# A helical minibinder against a Rieske domain-containing protein

The starting design was an 88-residue minibinder that rested its second and third helices against a Rieske domain-containing protein. All structures and binding effects here are computed predictions, and may be mistaken.

Target sequence: MVFQKVARVSDIPEGHMKGYTVGNEDLVIARIGGRFYCIDGICSHEESRLADGTLEGKIVTCPLHQAQFDMTTGKVSKDTPWATDLREFAVKVDGEDLLVDV

Starting design: SERVLREIEREVDRLFEEFKREMRVPAAEVEEYKREQLDLVREIAKYAKDDAEYKRLAIKNAKAHVKVLKAEVRRRRERERRGEPPPR

In silico complex, binder last:
Amino acid sequence: MVFQKVARVSDIPEGHMKGYTVGNEDLVIARIGGRFYCIDGICSHEESRLADGTLEGKIVTCPLHQAQFDMTTGKVSKDTPWATDLREFAVKVDGEDLLVDV
Amino acid sequence: SERVLREIEREVDRLFEEFKREMRVPAAEVEEYKREQLDLVREIAKYAKDDAEYKRLAIKNAKAHVKVLKAEVRRRRERERRGEPPPR
């Protein structure tokens, strides 16, 4: 595990999410309540980029079959049982940089 | 049940007609999205314990689909206004 710069703090406004590829990992990072969270960027049900979906509060919705995940924990919603939990990744801020432990 | 499925289908129809009107999306495109949603409605039946849960899950999923589609249409139109190429 190693922290790598993935983005700038300013790249992700409050209430927004963006997708990133770091090495062989696809990630989605969101700013929620002033904090940054990172989970797997590809839906666990079928290959689809979560960044292409929607974020409402802490809930990200996959665009393909609308699986829903809690961005702060990676947990799948009980209301979308066709998908499974996603990995979460540690995020830290260093000055203007967002670092993710990939 | 067949009766609950028809109730869900009517609500899906209503949601996508409203989406079409609000977002001014071509009818052919909307019909494709609706077909995909109705296929998923049938799959959701496998996960519901009873008709009430089936209706709740299916309608919640359809509403989420429309929200995702609105976001996609808005992003597409913002790119077009700025003259930017579509994302890769």

On helix 2, Leu40 lay against target His65, Ile44 against target Trp82, and Tyr47 against target Pro81 and Trp82. Helix 3 began with Arg56, Leu57 and Lys60 gathered around target Asp79. Further along, Asn61 hydrogen-bonded to the backbone of target His65, Ala64 and the binder's own His65 met target Gln66, and Lys67 paired with target Glu56. Val68 covered target Gly53, Thr54, Thr61 and Pro63, and Arg75 reached the backbone of target Asp52.

## The Asp52 edge and the histidine patch

Trial 1 changed arginine 42 to lysine and glutamate 72 to arginine. Arg42 had no lasting contact, while Glu72 grazed target Asp52 and Pro63. The result was expected to be a stronger binder, and both changes were kept. Lys42 stayed clear of the target and Arg72 only brushed Pro63. Removing a negative charge near Asp52 may have helped, though neither change was tested alone.

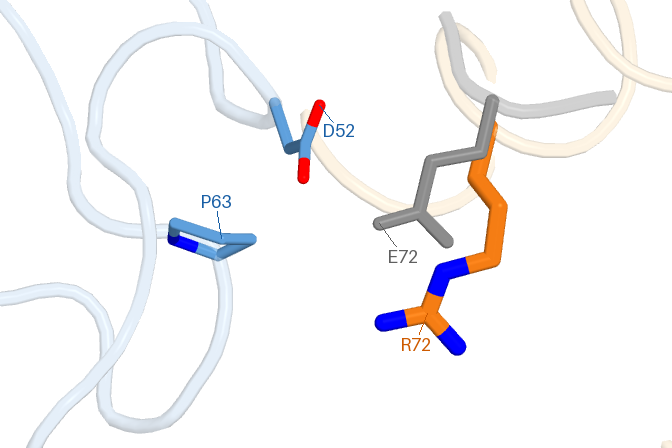
Glutamate 72 to arginine near target Asp52 and Pro63, with the old side chain gray, the new one orange and target residues blue. In every panel, a dashed line is a polar contact in that particular model; only those that persist from model to model count as bonds in the text.

Trial 2 took leucine 40, which lay against target His65, to phenylalanine. A much stronger binder was expected, and this became the best design so far. Phe40 spanned target His45, His65 and Trp82, although Lys67 stopped packing against target Glu56. A broad, flat ring probably fitted this aromatic patch more fully than leucine could.

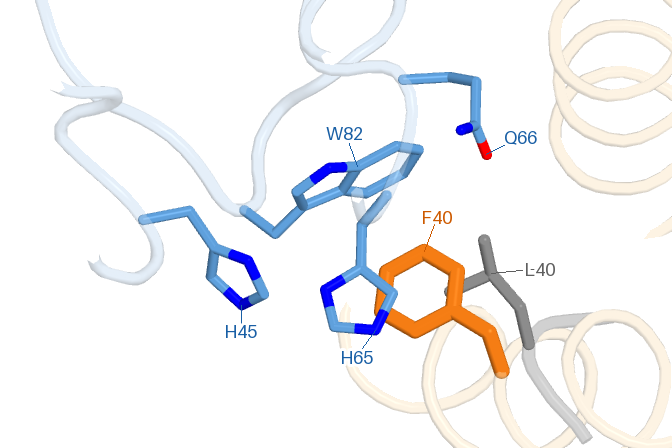
Leucine 40 to phenylalanine, with target His45, His65, Gln66 and Trp82.

In trial 3, tyrosine 54, which had no stable hold on the target, went to tryptophan. Expected binding was about the same, and the change was dropped. Tryptophan found no partner either, so its extra surface apparently went unused.

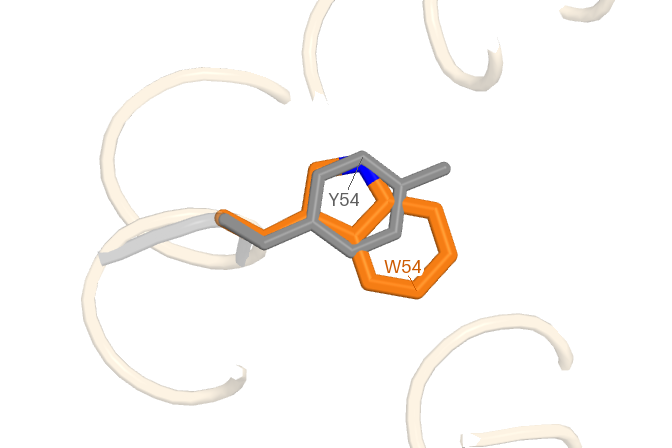
Tyrosine 54 to tryptophan, with no target residue near enough to draw.

Trial 4 paired phenylalanine 40 to valine with arginine 75 to threonine. Phe40 covered the aromatic patch, and Arg75 by then hydrogen-bonded to the backbone of target Asp52 and Gly53. The variant was expected to be a far weaker binder and was discarded. Val40 reached only target His65, Thr75 lost its hold, the binder shifted, and Asn61 lost a contact with target Trp82. Both replacements were probably too short.

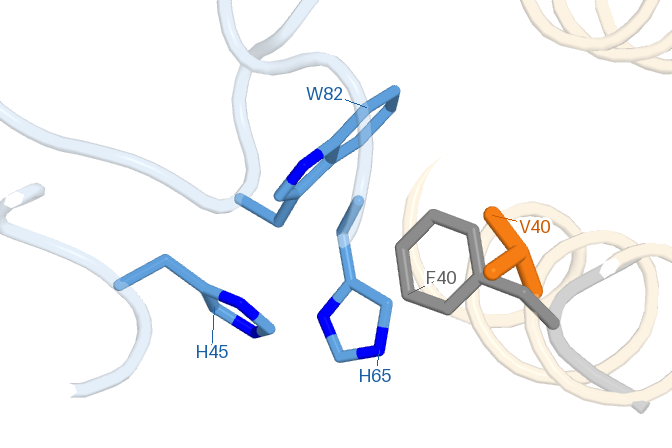
Phenylalanine 40 to valine, with target His45, His65 and Trp82.

## Around Asp79 and Gln66

Trial 5 changed leucine 57, which rested on target Asp79, to asparagine. This was expected to make a much weaker binder, so leucine stayed. Asn57 hardly met Asp79, and Phe40 slipped off target His45. Despite the charged neighbor, the position seemed to need nonpolar bulk, perhaps to seat the helices.

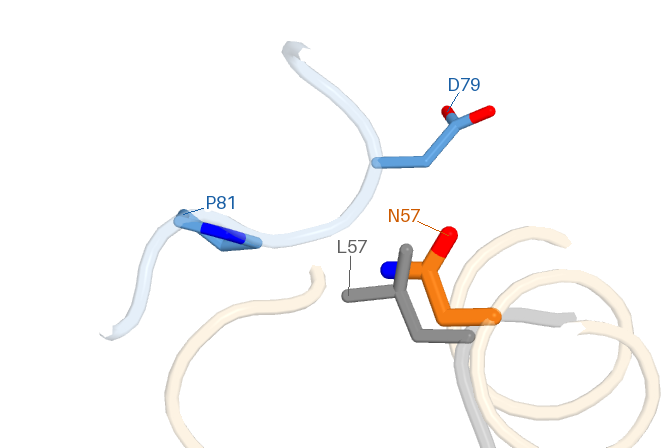
Leucine 57 to asparagine, with target Asp79 and Pro81.

Trial 6 combined glutamine 37 to lysine with arginine 81 to alanine. Gln37 skimmed target Gln66, and Arg81 had no steady partner. Together they were expected to give a stronger binder, which became the best design so far. Lys37 hydrogen-bonded to Gln66, while Ala81 made no contact. Lysine's longer reach is a plausible explanation, but the alanine may also have contributed.

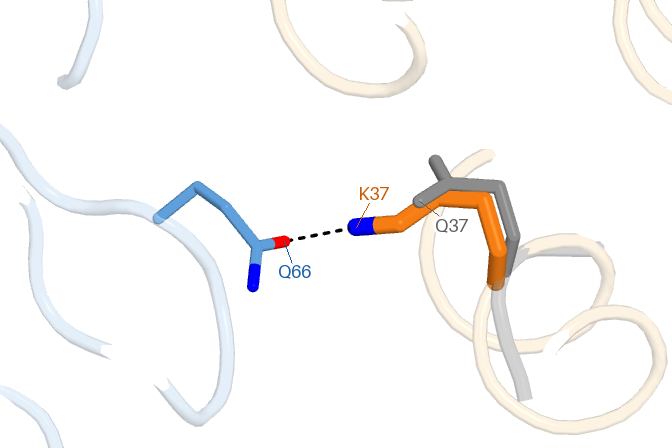
Glutamine 37 to lysine, with target Gln66.

## The aromatic patch, the Pro63 surface and outlying positions

Trial 7 changed phenylalanine 40 to histidine and arginine 75 to glutamine, at the aromatic patch and the target's Asp52–Gly53 backbone respectively. Expected to be a weaker binder, it was set aside. His40 kept target His65 and Trp82 but not His45, which instead hydrogen-bonded to binder Glu43. Gln75 made no lasting contact. The smaller, more polar ring and the shorter, uncharged side chain could each have cost something.

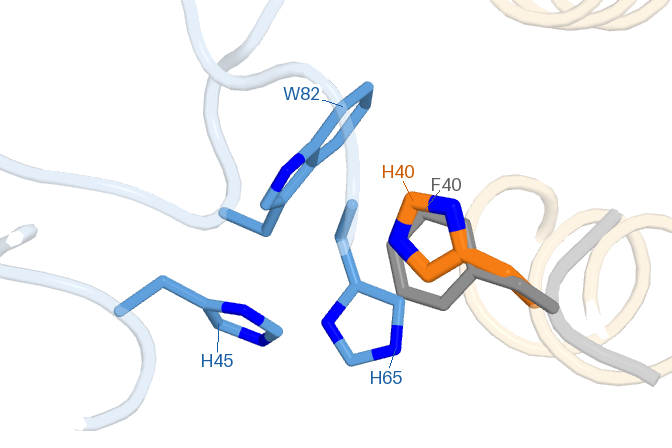
Phenylalanine 40 to histidine, with target His45, His65 and Trp82.

Trial 8 made two changes at positions without steady target contacts: glutamate 18 to aspartate and lysine 46 to aspartate. The variant was expected to be neither a stronger nor a weaker binder, and was not kept. Neither aspartate engaged the target, which may explain why even a charge reversal mattered little.

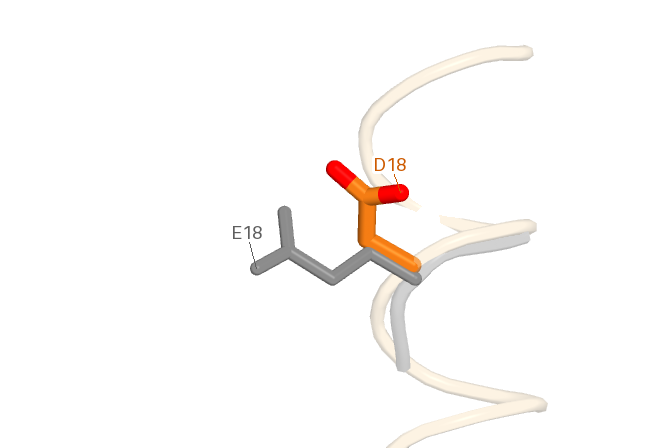
Glutamate 18 to aspartate, with no target residue within drawing range.

In trial 9, phenylalanine 40 went to leucine at the aromatic patch, and valine 68, then seated on target Thr54, Thr61 and Pro63, went to tyrosine. A far weaker binder was expected, and neither change survived. Leu40 missed target His45, Tyr68 held only Pro63, and Arg75 lost its backbone bonds. New contacts from Glu43 to target His45 and from Leu57 to target Pro81 did not compensate. Leucine undid the change from trial 2, and the bulky tyrosine may also have propped helix 3 away.

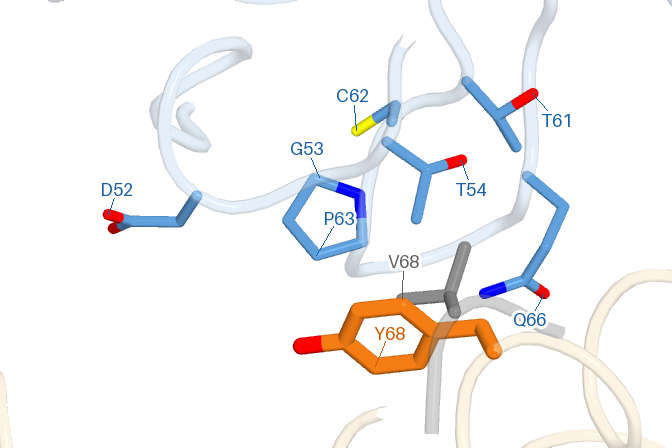
Valine 68 to tyrosine, with target Asp52, Gly53, Thr54, Thr61, Cys62, Pro63 and Gln66.

Trial 10 changed the binder's histidine 65 to tyrosine and arginine 72 to valine. The histidine lay on target Gln66, and the arginine brushed target Pro63. Expected binding held about level, so the best design so far stood. Tyr65 still lay on Gln66, and Val72 grazed target Asp52. Unless the effects cancelled, position 72 did not need a positive charge.

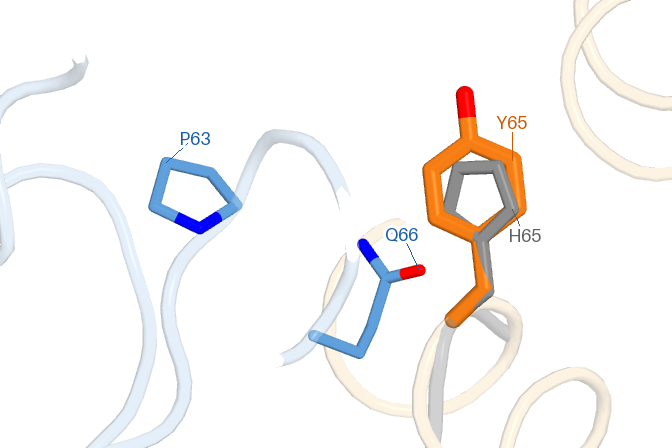
Binder histidine 65 to tyrosine, with target Pro63 and Gln66.

Trial 11 changed only phenylalanine 40, the ring across target His45, His65 and Trp82, to asparagine. That was expected to leave a much weaker binder, and phenylalanine was retained. Asn40 kept just a glancing contact with target His65. A small polar amide presumably left the patch mostly uncovered.

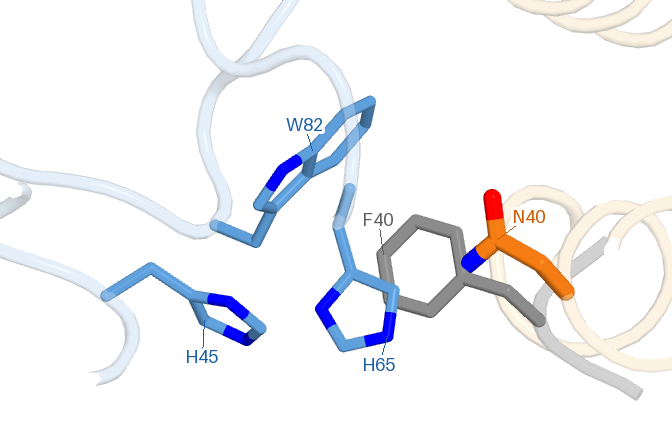
Phenylalanine 40 to asparagine, with target His45, His65 and Trp82.

Trial 12 tried leucine 57 to valine and valine 68 to isoleucine. Leu57 rested on target Asp79, and Val68 on target Thr54, Thr61 and Pro63. The pair was expected to yield a weaker binder and was dropped. Both kept those partners, and Val57 added target Trp82, but Arg75 lost its bond to target Gly53. The contacts explain little here, though altered side-chain shapes may have nudged the helix.

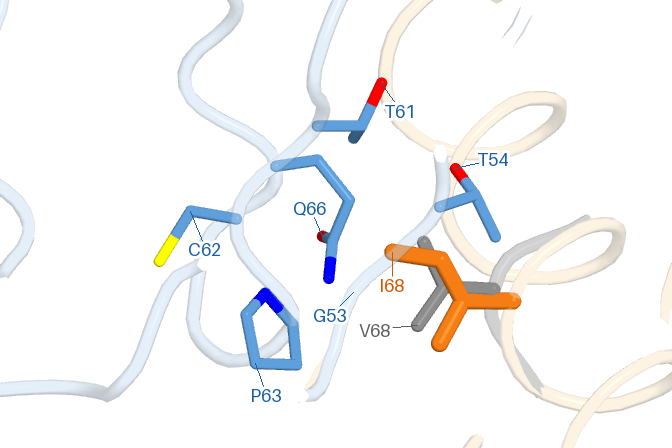
Valine 68 to isoleucine, with target Gly53, Thr54, Thr61, Cys62, Pro63 and Gln66.

## The loop from Asp79 to Trp82 and its neighbors

Trial 13 changed phenylalanine 40 to methionine at the aromatic patch, along with arginine 56 to methionine, where the arginine formed a salt bridge with target Asp79. The expectation was a weaker binder, and both were left behind. Met40 touched target His65 and Trp82 but missed His45, while Met56 only skimmed Asp79. Methionine offers neither a flat ring nor a charge, and either loss could have mattered.

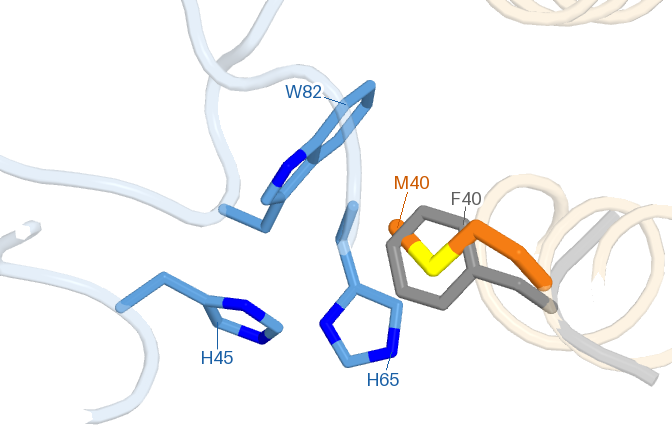
Phenylalanine 40 to methionine, with target His45, His65 and Trp82.

In trial 14, tyrosine 47 went to glutamate and lysine 60 to asparagine. Tyr47 covered target Pro81 and Trp82, while Lys60 lay along target Asp79 in a salt bridge. This variant was expected to be a weaker binder and was not adopted. Glu47 kept the same partners and Leu57 gained target Pro81, but Asn60 scarcely reached Asp79. The lost charge pair, or an acid against nonpolar rings, could account for the decline.

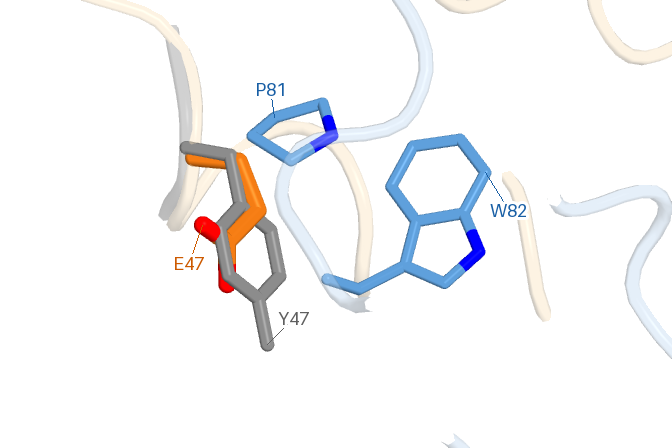
Tyrosine 47 to glutamate, with target Pro81 and Trp82.

Trial 15 changed leucine 57, against target Asp79, to methionine. An about equally strong binder was expected, and leucine remained. Met57 settled on target Pro81 instead. With asparagine's result in mind, this suggested that a sizeable nonpolar side chain mattered more than its exact partner.

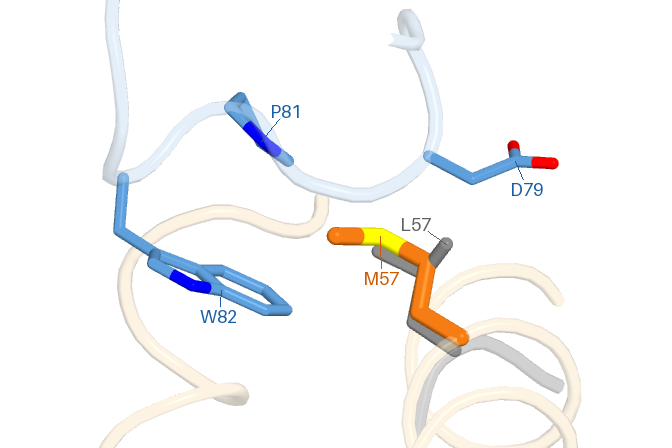
Leucine 57 to methionine, with target Asp79, Pro81 and Trp82.

## Along helix 3 and across to helix 2

Trial 16 changed phenylalanine 40 to leucine and the binder's histidine 65 to leucine. These sat on the aromatic patch and target Gln66, respectively. The outcome was expected to be a far weaker binder, and it was discarded. Leu40 held only target His65, Leu65 stayed on Gln66, and Lys67 resumed packing against target Glu56. Given trial 2, losing the phenylalanine could explain much of this.

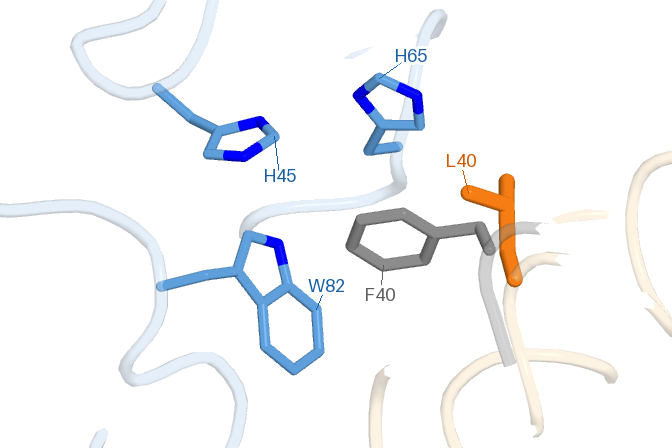
Phenylalanine 40 to leucine, with target His45, His65 and Trp82.

Trial 17 took arginine 56, salt-bridged to target Asp79, to proline. With a weaker binder expected, arginine was kept. Pro56 had no steady contact. As with methionine here, the charge pair was gone, and proline may also have strained the helix because it lacks a backbone NH.

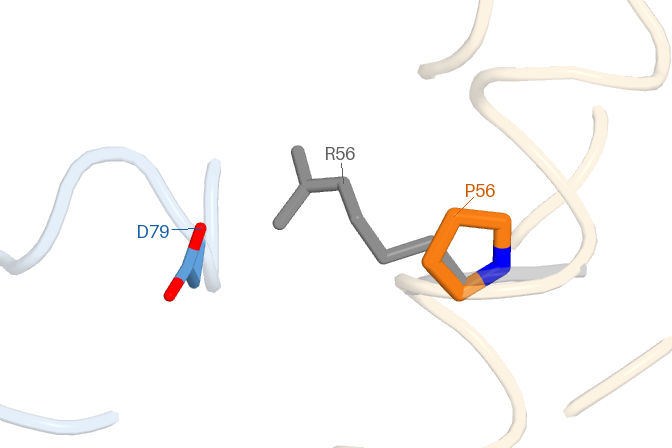
Arginine 56 to proline, with target Asp79.

Trial 18 combined valine 68 to threonine with arginine 75 to asparagine. Val68 sat on target Thr54, Thr61 and Pro63, and Arg75 bonded to the target's Asp52–Gly53 backbone. They were expected to produce a weaker binder and were not carried forward. Thr68 retained only Thr54, and Asn75 lost touch. Threonine resembles valine in shape, so its polarity may have been unwelcome, while asparagine was probably too short.

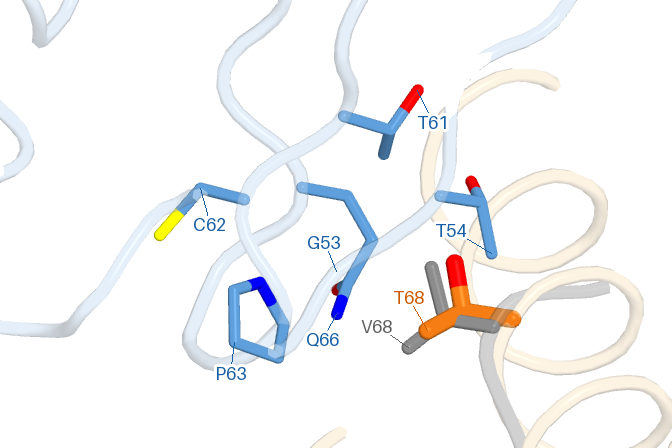
Valine 68 to threonine, with target Gly53, Thr54, Thr61, Cys62, Pro63 and Gln66.

Trial 19 changed lysine 37 to alanine and leucine 57 to glutamate. Lys37 hydrogen-bonded to target Gln66, and Leu57 rested on target Asp79. A much weaker binder was expected, and the best design so far stood. The variant could not be placed reliably on the target, so its contacts were unknown. Glutamate might have repelled Asp79, and alanine could not supply lysine's hydrogen bond.

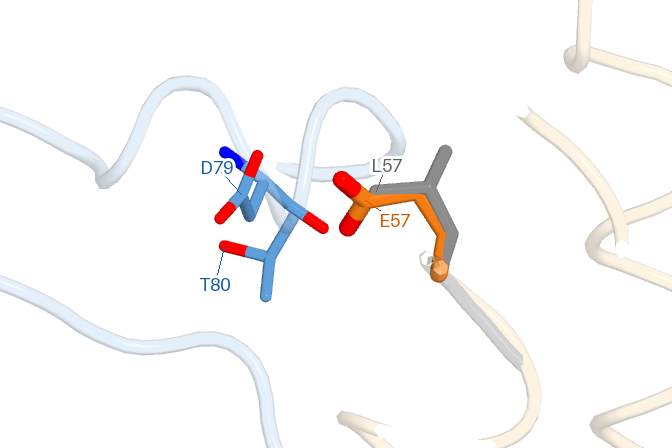
Leucine 57 to glutamate near target Asp79 and Thr80, with the variant overlaid on the earlier design's pose.

## The whole interface

The best design overall came from trial 6. It carried glutamine 37 to lysine, leucine 40 to phenylalanine, arginine 42 to lysine, glutamate 72 to arginine and arginine 81 to alanine. Its interface was modelled with confidence, and it was expected to be a much stronger binder than the start.

Final design: SERVLREIEREVDRLFEEFKREMRVPAAEVEEYKREKLDFVKEIAKYAKDDAEYKRLAIKNAKAHVKVLKARVRRRREREARGEPPPR

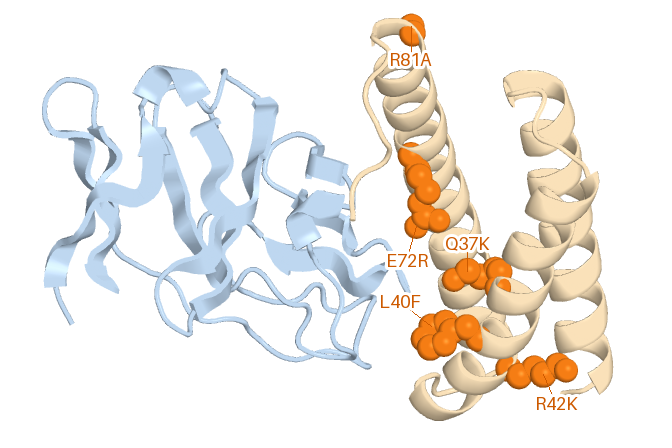
The final complex, with the target pale blue, the binder pale orange and side chains that differ from the start as orange spheres.

Above all, the predictions favored phenylalanine at binder position 40, spanning target His45, His65 and Trp82. Ile44, Tyr47 and Asn61 also lay against Trp82, though their individual roles were not isolated. Around target Asp79, the favored arrangement was positive charges at 56 and 60, with leucine or methionine at 57.

Mostly on the evidence of paired changes, the predictions also favored a compact valine at 68, a long arginine at 75 to reach the target backbone, and lysine at 37 for target Gln66. Positions 18, 46 and 54, and apparently 65 and 72, had some latitude. They argued against smaller or non-aromatic side chains at 40, polar or acidic ones at 57, bulky or polar ones at 68, and shortening the basic side chains at 56, 60 and 75.